The target was a rhodanese-like domain-containing protein from Thermoprotei.

Target sequence: MLIFYPLDLNNIWCYIMSSYIELWDAREVLDLISKGALIIDVRLEAAYAKEHIPGAINIPLKNLEERIEELPRDKPIIVYCTNVDCETSHMAALKLASLGFKNIYRFRPGVKGWEAQGQPVEKSL

Starting minibinder sequence: WQNIEFPEREFSSPEEAFRELIKFLKRLLNLVKRGEADYRHARREARKVNRISKRYDYRIAEKLYIDVIELIDEIYPLVD

All complexes described here were modeled, and the binding outcomes drawn from them are predictions rather than measurements.

The first round changed the binder from N to K at position 50, in helix 2, and from Y to M at position 65, in helix 3. Predicted binding was far weaker. In the parent, the best design so far, N50 had only grazed the target's D85 and E87, while Y65 lay against its M91. The variant could not be placed on the target with confidence, so no new contacts could explain the loss.

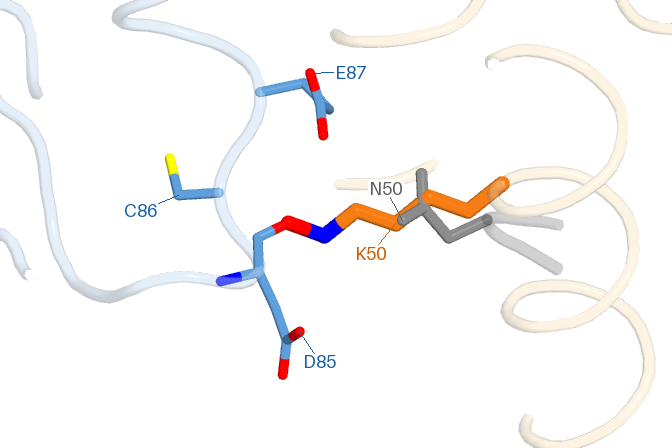
The change from N to K at binder position 50 beside target D85, C86 and E87, with the old side chain gray, the new one orange and the target's residues blue. Throughout, dashed lines are the polar contacts of just the one model drawn; the text follows the consensus of the predictions, so the two can differ.

Round 2 changed R to V at position 47 and K to L at position 54, both in helix 2, and the pair was expected to hurt. The binder's R47 and K54 had formed salt bridges with the target's D85 and E87, respectively. Neither replacement held a steady contact, probably because shorter, uncharged side chains could not engage this acidic patch.

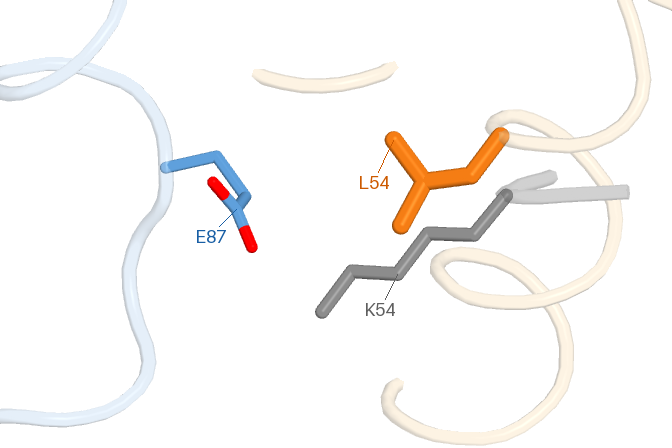
K to L at binder position 54, shown with target E87.

Round 3 introduced Y to W at both position 58, in a loop, and position 76, in helix 3. Predicted binding became much stronger, and this design became the parent. The binder's W58 kept the contact with target M91 and added L94. Where Y76 had rested on target D85 alone, W76 spread across T82, N83, D85 and C86, suggesting that the broader ring covered this loop better. The binder's D73 also gained a hydrogen bond to target T88.

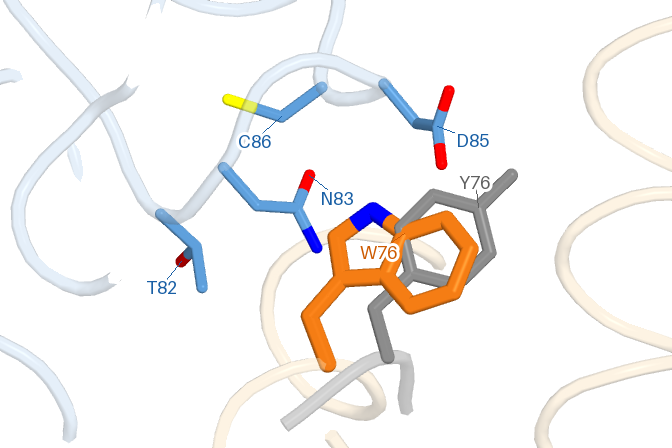
Y to W at binder position 76, shown with target T82, N83, D85 and C86.

In round 4, R to H at position 47 accompanied P to S at position 77, in helix 3. The combination was expected to help and was carried forward. The binder's H47 leaned on target D85 in place of the salt bridge, and S77 kept the backbone hydrogen bond to target K50. Nearby, binder D73 gained a bond to the backbone of target T82, although binder N50 lost one to that of D85. Removing a proline may have eased the helix, but the contacts gave no clear explanation.

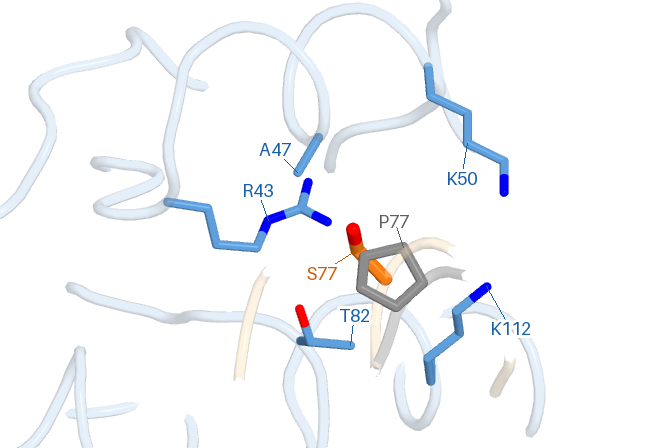
P to S at binder position 77, shown with target R43, A47, K50, T82 and K112.

Round 5 combined W to V at position 58 with I to S at position 69, in helix 3, and predicted binding fell sharply. The binder's V58 scarcely reached target M91. Its S69 made a backbone hydrogen bond to target T88 but gave up the packing of I69 against E87 and M91. Both changes stripped nonpolar surface from around the target's methionine, a likely source of the loss.

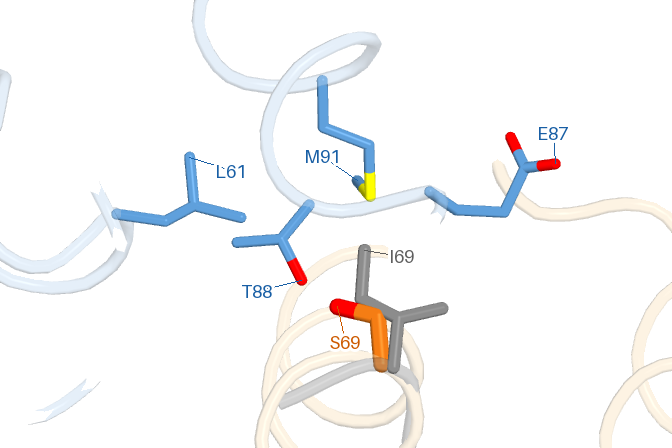
I to S at binder position 69, shown with target L61, E87, T88 and M91.

Round 6 changed E to F at position 70, in helix 3, and W to E at position 76, which together were expected to hurt greatly. The binder's F70 touched more of the target, including R43, P60 and L61, but lacked the glutamate's hydrogen bond to the K62 backbone. Its E76 bonded to target N83 yet no longer covered D85 and C86, and an acid near D85 was plausibly unfavorable. The bonds from binder D73 to target T88 and from binder D80 to target N83 also disappeared.

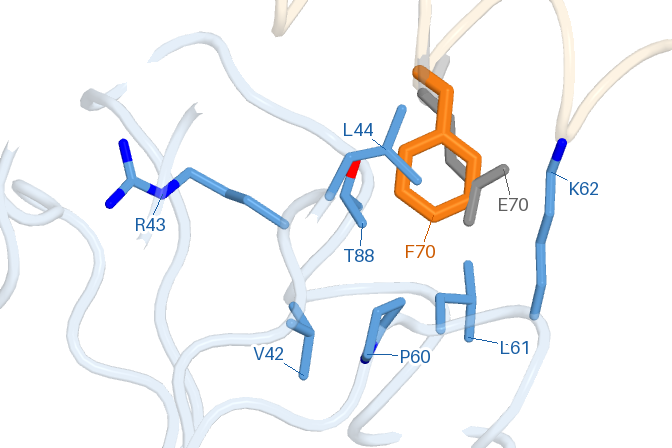
E to F at binder position 70, shown with target R43, L44, P60, L61, K62 and T88.

With E to M at position 62, in helix 3, and D to N at position 80, the binder's last residue, round 7 gave weaker predicted binding. The binder's E62 had only brushed target M91 and K95, and M62 made no lasting contact. Its N80 rested on target K112 without the hydrogen bonds that D80 had made to N83 and K112. Those bonds, or the negative charges near target lysines, may have mattered.

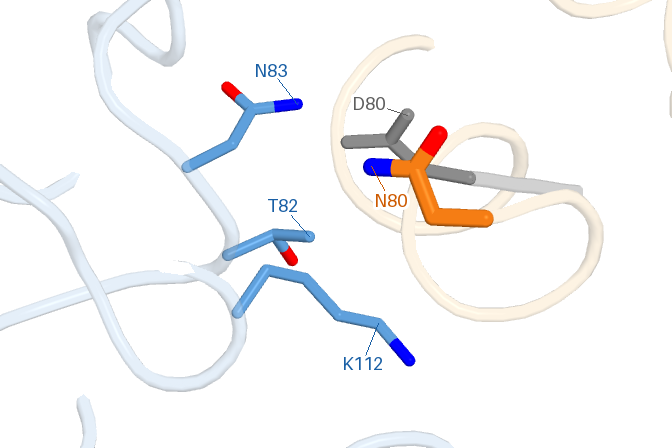
D to N at binder position 80, shown with target T82, N83 and K112.

Round 8 paired W to L at position 76 with D to S at position 80, and predicted binding was much weaker. The binder's L76 reached only target D85, leaving N83 and C86 uncovered. Its S80 still bonded to target N83 but lost the backbone bond to K112. The result again suggested a need for a large ring at position 76, although the other change could have contributed.

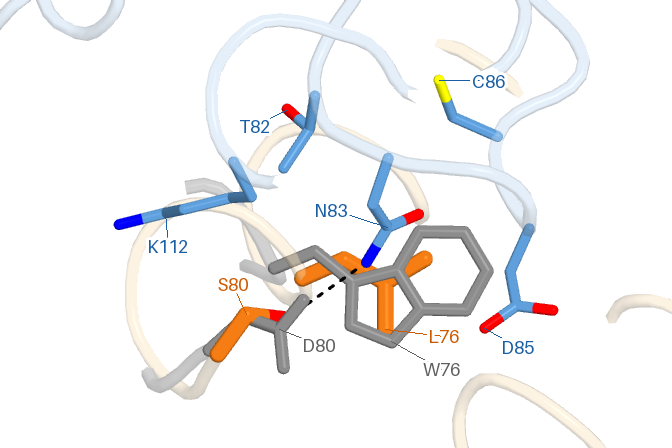
W to L at binder position 76 and D to S at position 80, shown with target T82, N83, D85, C86 and K112.

Round 9 tried E to L at position 74 and S to T at position 77, both in helix 3. Predicted binding was essentially unchanged, and the parent stayed. The binder's L74 settled on target L44, A46 and A47, where the glutamate had made little contact, and T77 formed hydrogen bonds to target R43, T82 and K112. Why these additions brought no benefit was unclear.

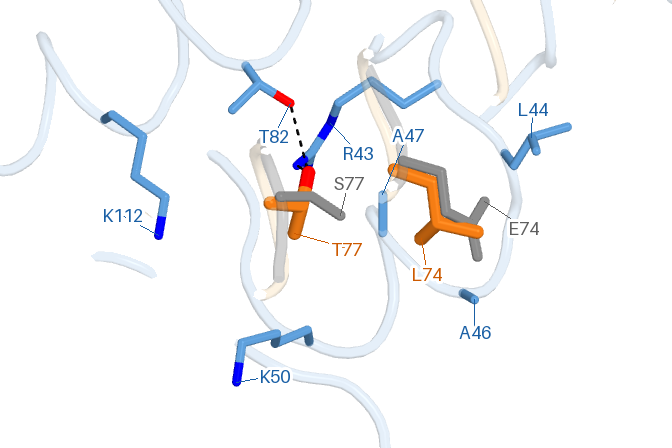
S to T at binder position 77 and E to L at position 74, shown with target R43, L44, A46, A47, K50, T82 and K112.

In round 10, I to W at position 66 and I to Y at position 69, both in helix 3, were expected to hurt severely. The binder's W66 extended beyond target L61 to K62, M91 and K95, and Y69 added target C86. However, binder H47 and W58 lost their packing, and E70 lost its bond to the target backbone. Two bulky rings in the middle of the interface may have pushed their neighbors away.

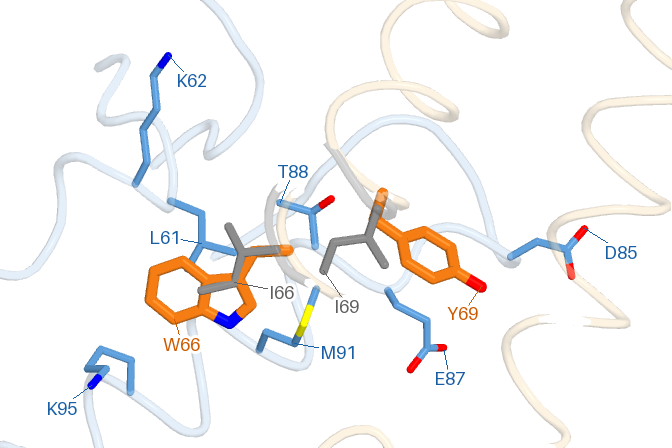
I to Y at binder position 69 and I to W at position 66, shown with target L61, K62, E87, T88, M91 and K95.

Round 11 changed S to K at position 12, in a loop, and returned W to Y at position 58. Predicted binding stayed about level, and the parent was retained. Binder position 12 had no steady target contact in either form, and Y58 sat on target M91 as W58 had. Either ring apparently sufficed, implying that the gain in round 3 came mainly from position 76.

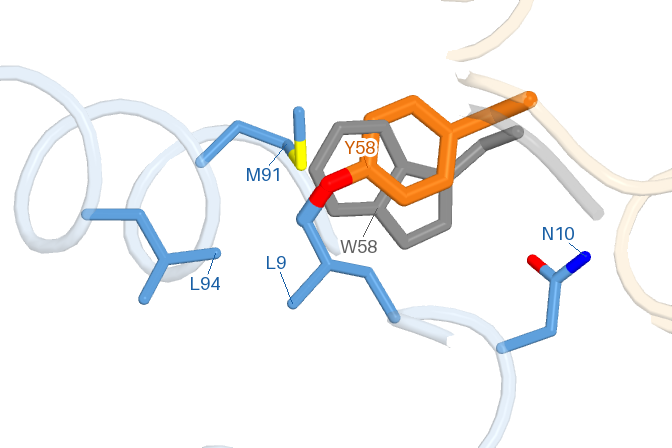
W to Y at binder position 58, shown with target L9, N10, M91 and L94.

Round 12 brought I to V at position 69 and E to H at position 70. Predicted binding was stronger, and the variant became the new parent. The binder's V69 exchanged contact with target M91 for packing and a backbone hydrogen bond at T88. Its H70 kept the glutamate's contacts with target L44 and K62, including the backbone bond, and added R43, P60 and L61. Histidine may have suited this site by offering both a flat ring and a hydrogen-bonding group. Binder N50 also regained its bond to the target's D85 backbone.

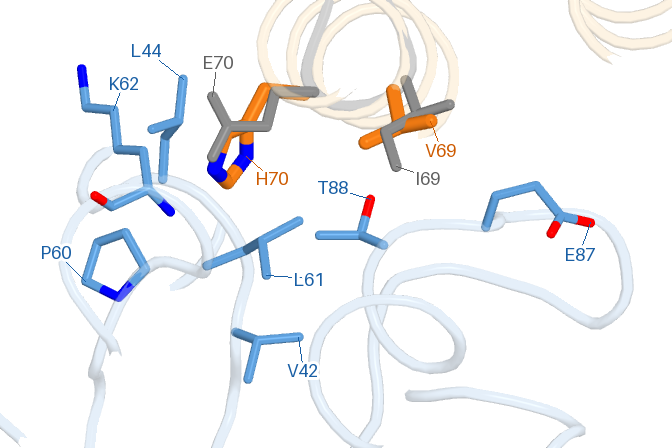
E to H at binder position 70 and I to V at position 69, shown with target L44, P60, L61, K62, E87 and T88.

Much weaker predicted binding followed in round 13, which changed E to F at position 62 and H to K at position 70. The binder's F62 lay on target M91 but forfeited the salt bridge that E62 made with K95 in this parent. Its K70 lost all the histidine's contacts and only skimmed target T88, perhaps repelled by R43 and K62.

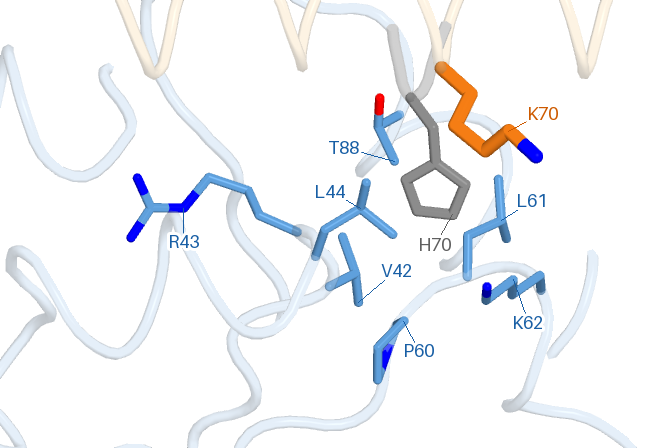
H to K at binder position 70, shown with target R43, L44, P60, L61, K62 and T88.

Round 14 changed H to F at position 70 and L to F at position 78, late in helix 3, and was expected to hurt badly. Either residue at binder position 78 hardly met target K50. The binder's F70 kept the histidine's packing partners but could not bond to the target's K62 backbone, and V69 slipped off target T88. As in round 6, packing alone seemed insufficient here.

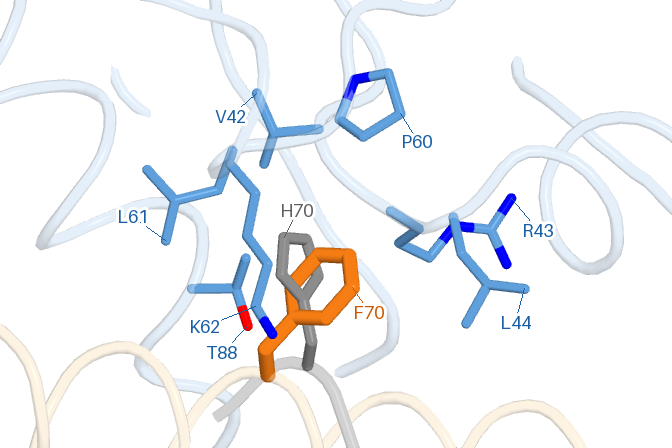
H to F at binder position 70, shown with target R43, L44, P60, L61, K62 and T88.

For round 15, Y to L at position 65 came with E to M at position 74, and predicted binding weakened. The binder's L65 still touched target M91, and M74 lay more fully on target L44, A46 and A47. The contacts did not account for the decline, although leucine may have covered the target's methionine less well than an aromatic ring.

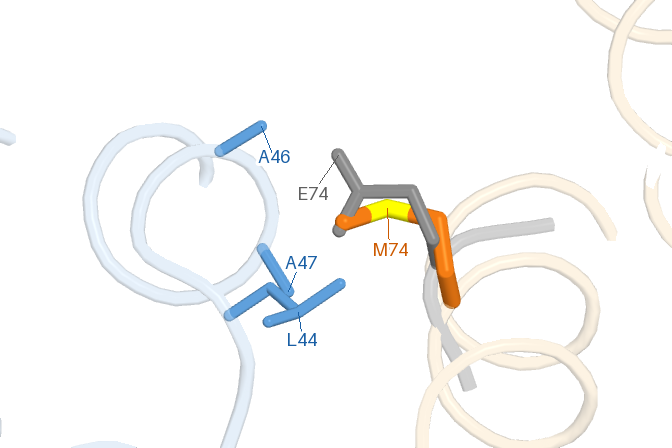
E to M at binder position 74, shown with target L44, A46 and A47.

Round 16 changed E to T at position 74 and L to I at position 78, leaving predicted binding much the same and the parent in place. The binder's T74 only grazed target L44, and I78 was as marginal at target K50 as leucine had been. Both positions seemed peripheral.

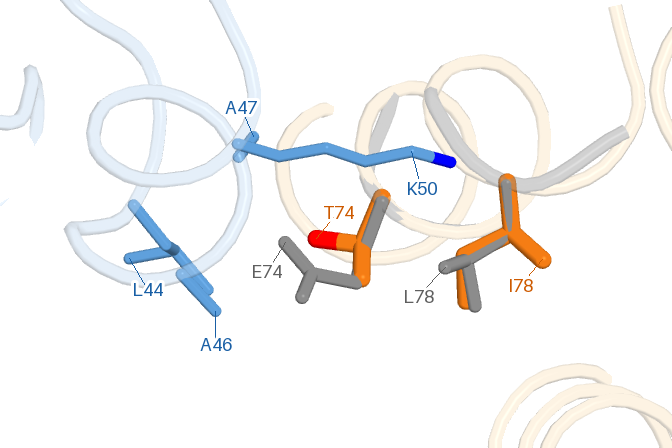
E to T at binder position 74 and L to I at position 78, shown with target L44, A46, A47 and K50.

In round 17, K to A at position 54 and I to K at position 66 made predicted binding far weaker. The binder's A54 lost the salt bridge and packing with target E87. Its K66 still met target L61 but no longer K62, and brought a positive charge close to target K95. A lost attraction and a new repulsion probably acted together.

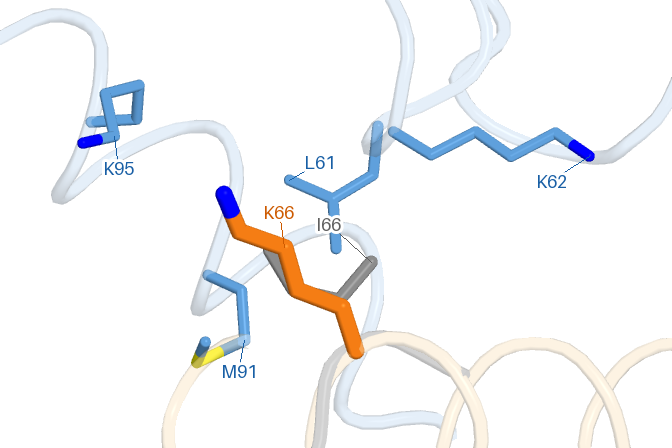
I to K at binder position 66, shown with target L61, K62, M91 and K95.

Round 18 reverted W to Y at position 58 and H to E at position 70, which was expected to hurt. The binder's Y58 kept target M91 but not L94. Its E70 retained the bond to the target's K62 backbone while losing R43, L44 and P60, and binder E62 lost its salt bridge to target K95. Since tyrosine had been tolerated in round 11, losing the histidine was the likelier cause.

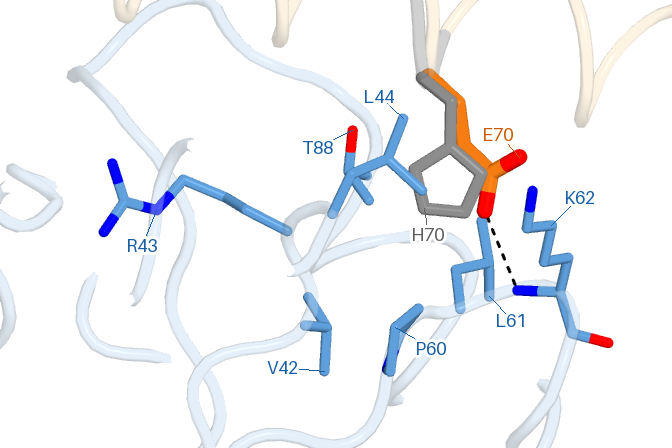
H to E at binder position 70, shown with target R43, L44, P60, L61, K62 and T88.

The best design overall came from round 12. It carried H47, W58, V69, H70, W76 and S77, had a confidently modeled interface, and was predicted to bind far more strongly than the starting binder.

Final sequence: WQNIEFPEREFSSPEEAFRELIKFLKRLLNLVKRGEADYRHARREAHKVNRISKRYDWRIAEKLYIDVVHLIDEIWSLVD

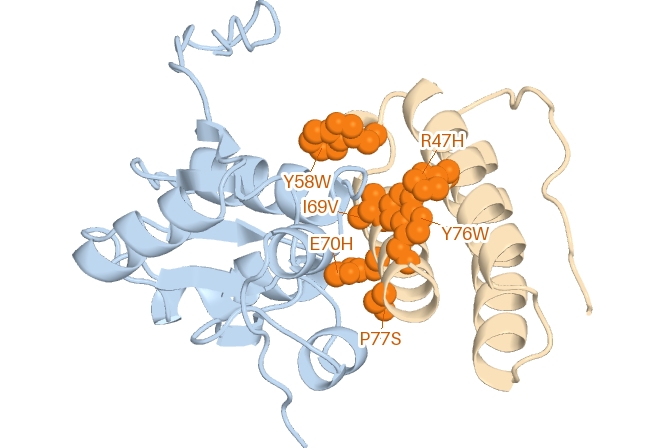
The final complex, with the target pale blue, the binder pale orange and the side chains that differ from the start as orange spheres.

The predictions favored an interface carried mainly by the binder's helix 3, although paired changes leave each residue's share an inference. They favored tryptophan at position 76 over the target's N83, D85 and C86, and histidine at position 70, packing among R43, L44, P60 and L61 while bonding to the K62 backbone. Between them, binder D73, never varied, bonded to target T82 and T88. Compact nonpolar side chains suited binder positions 66 and 69, and aromatic rings suited 58 and 65, against target M91. The favored designs also kept binder K54 opposite target E87, E62 opposite K95, and D80 beside N83 and K112, whereas binder positions 74 and 78 appeared to offer little.

The predictions argued against lysine at binder positions 66 and 70, phenylalanine at 70, a smaller or acidic residue at 76, and removing the charge partners. They also disfavored both crowding the center with large rings and stripping it of nonpolar surface. Added contacts often brought no predicted gain, especially when they came at the cost of an existing hydrogen bond or salt bridge.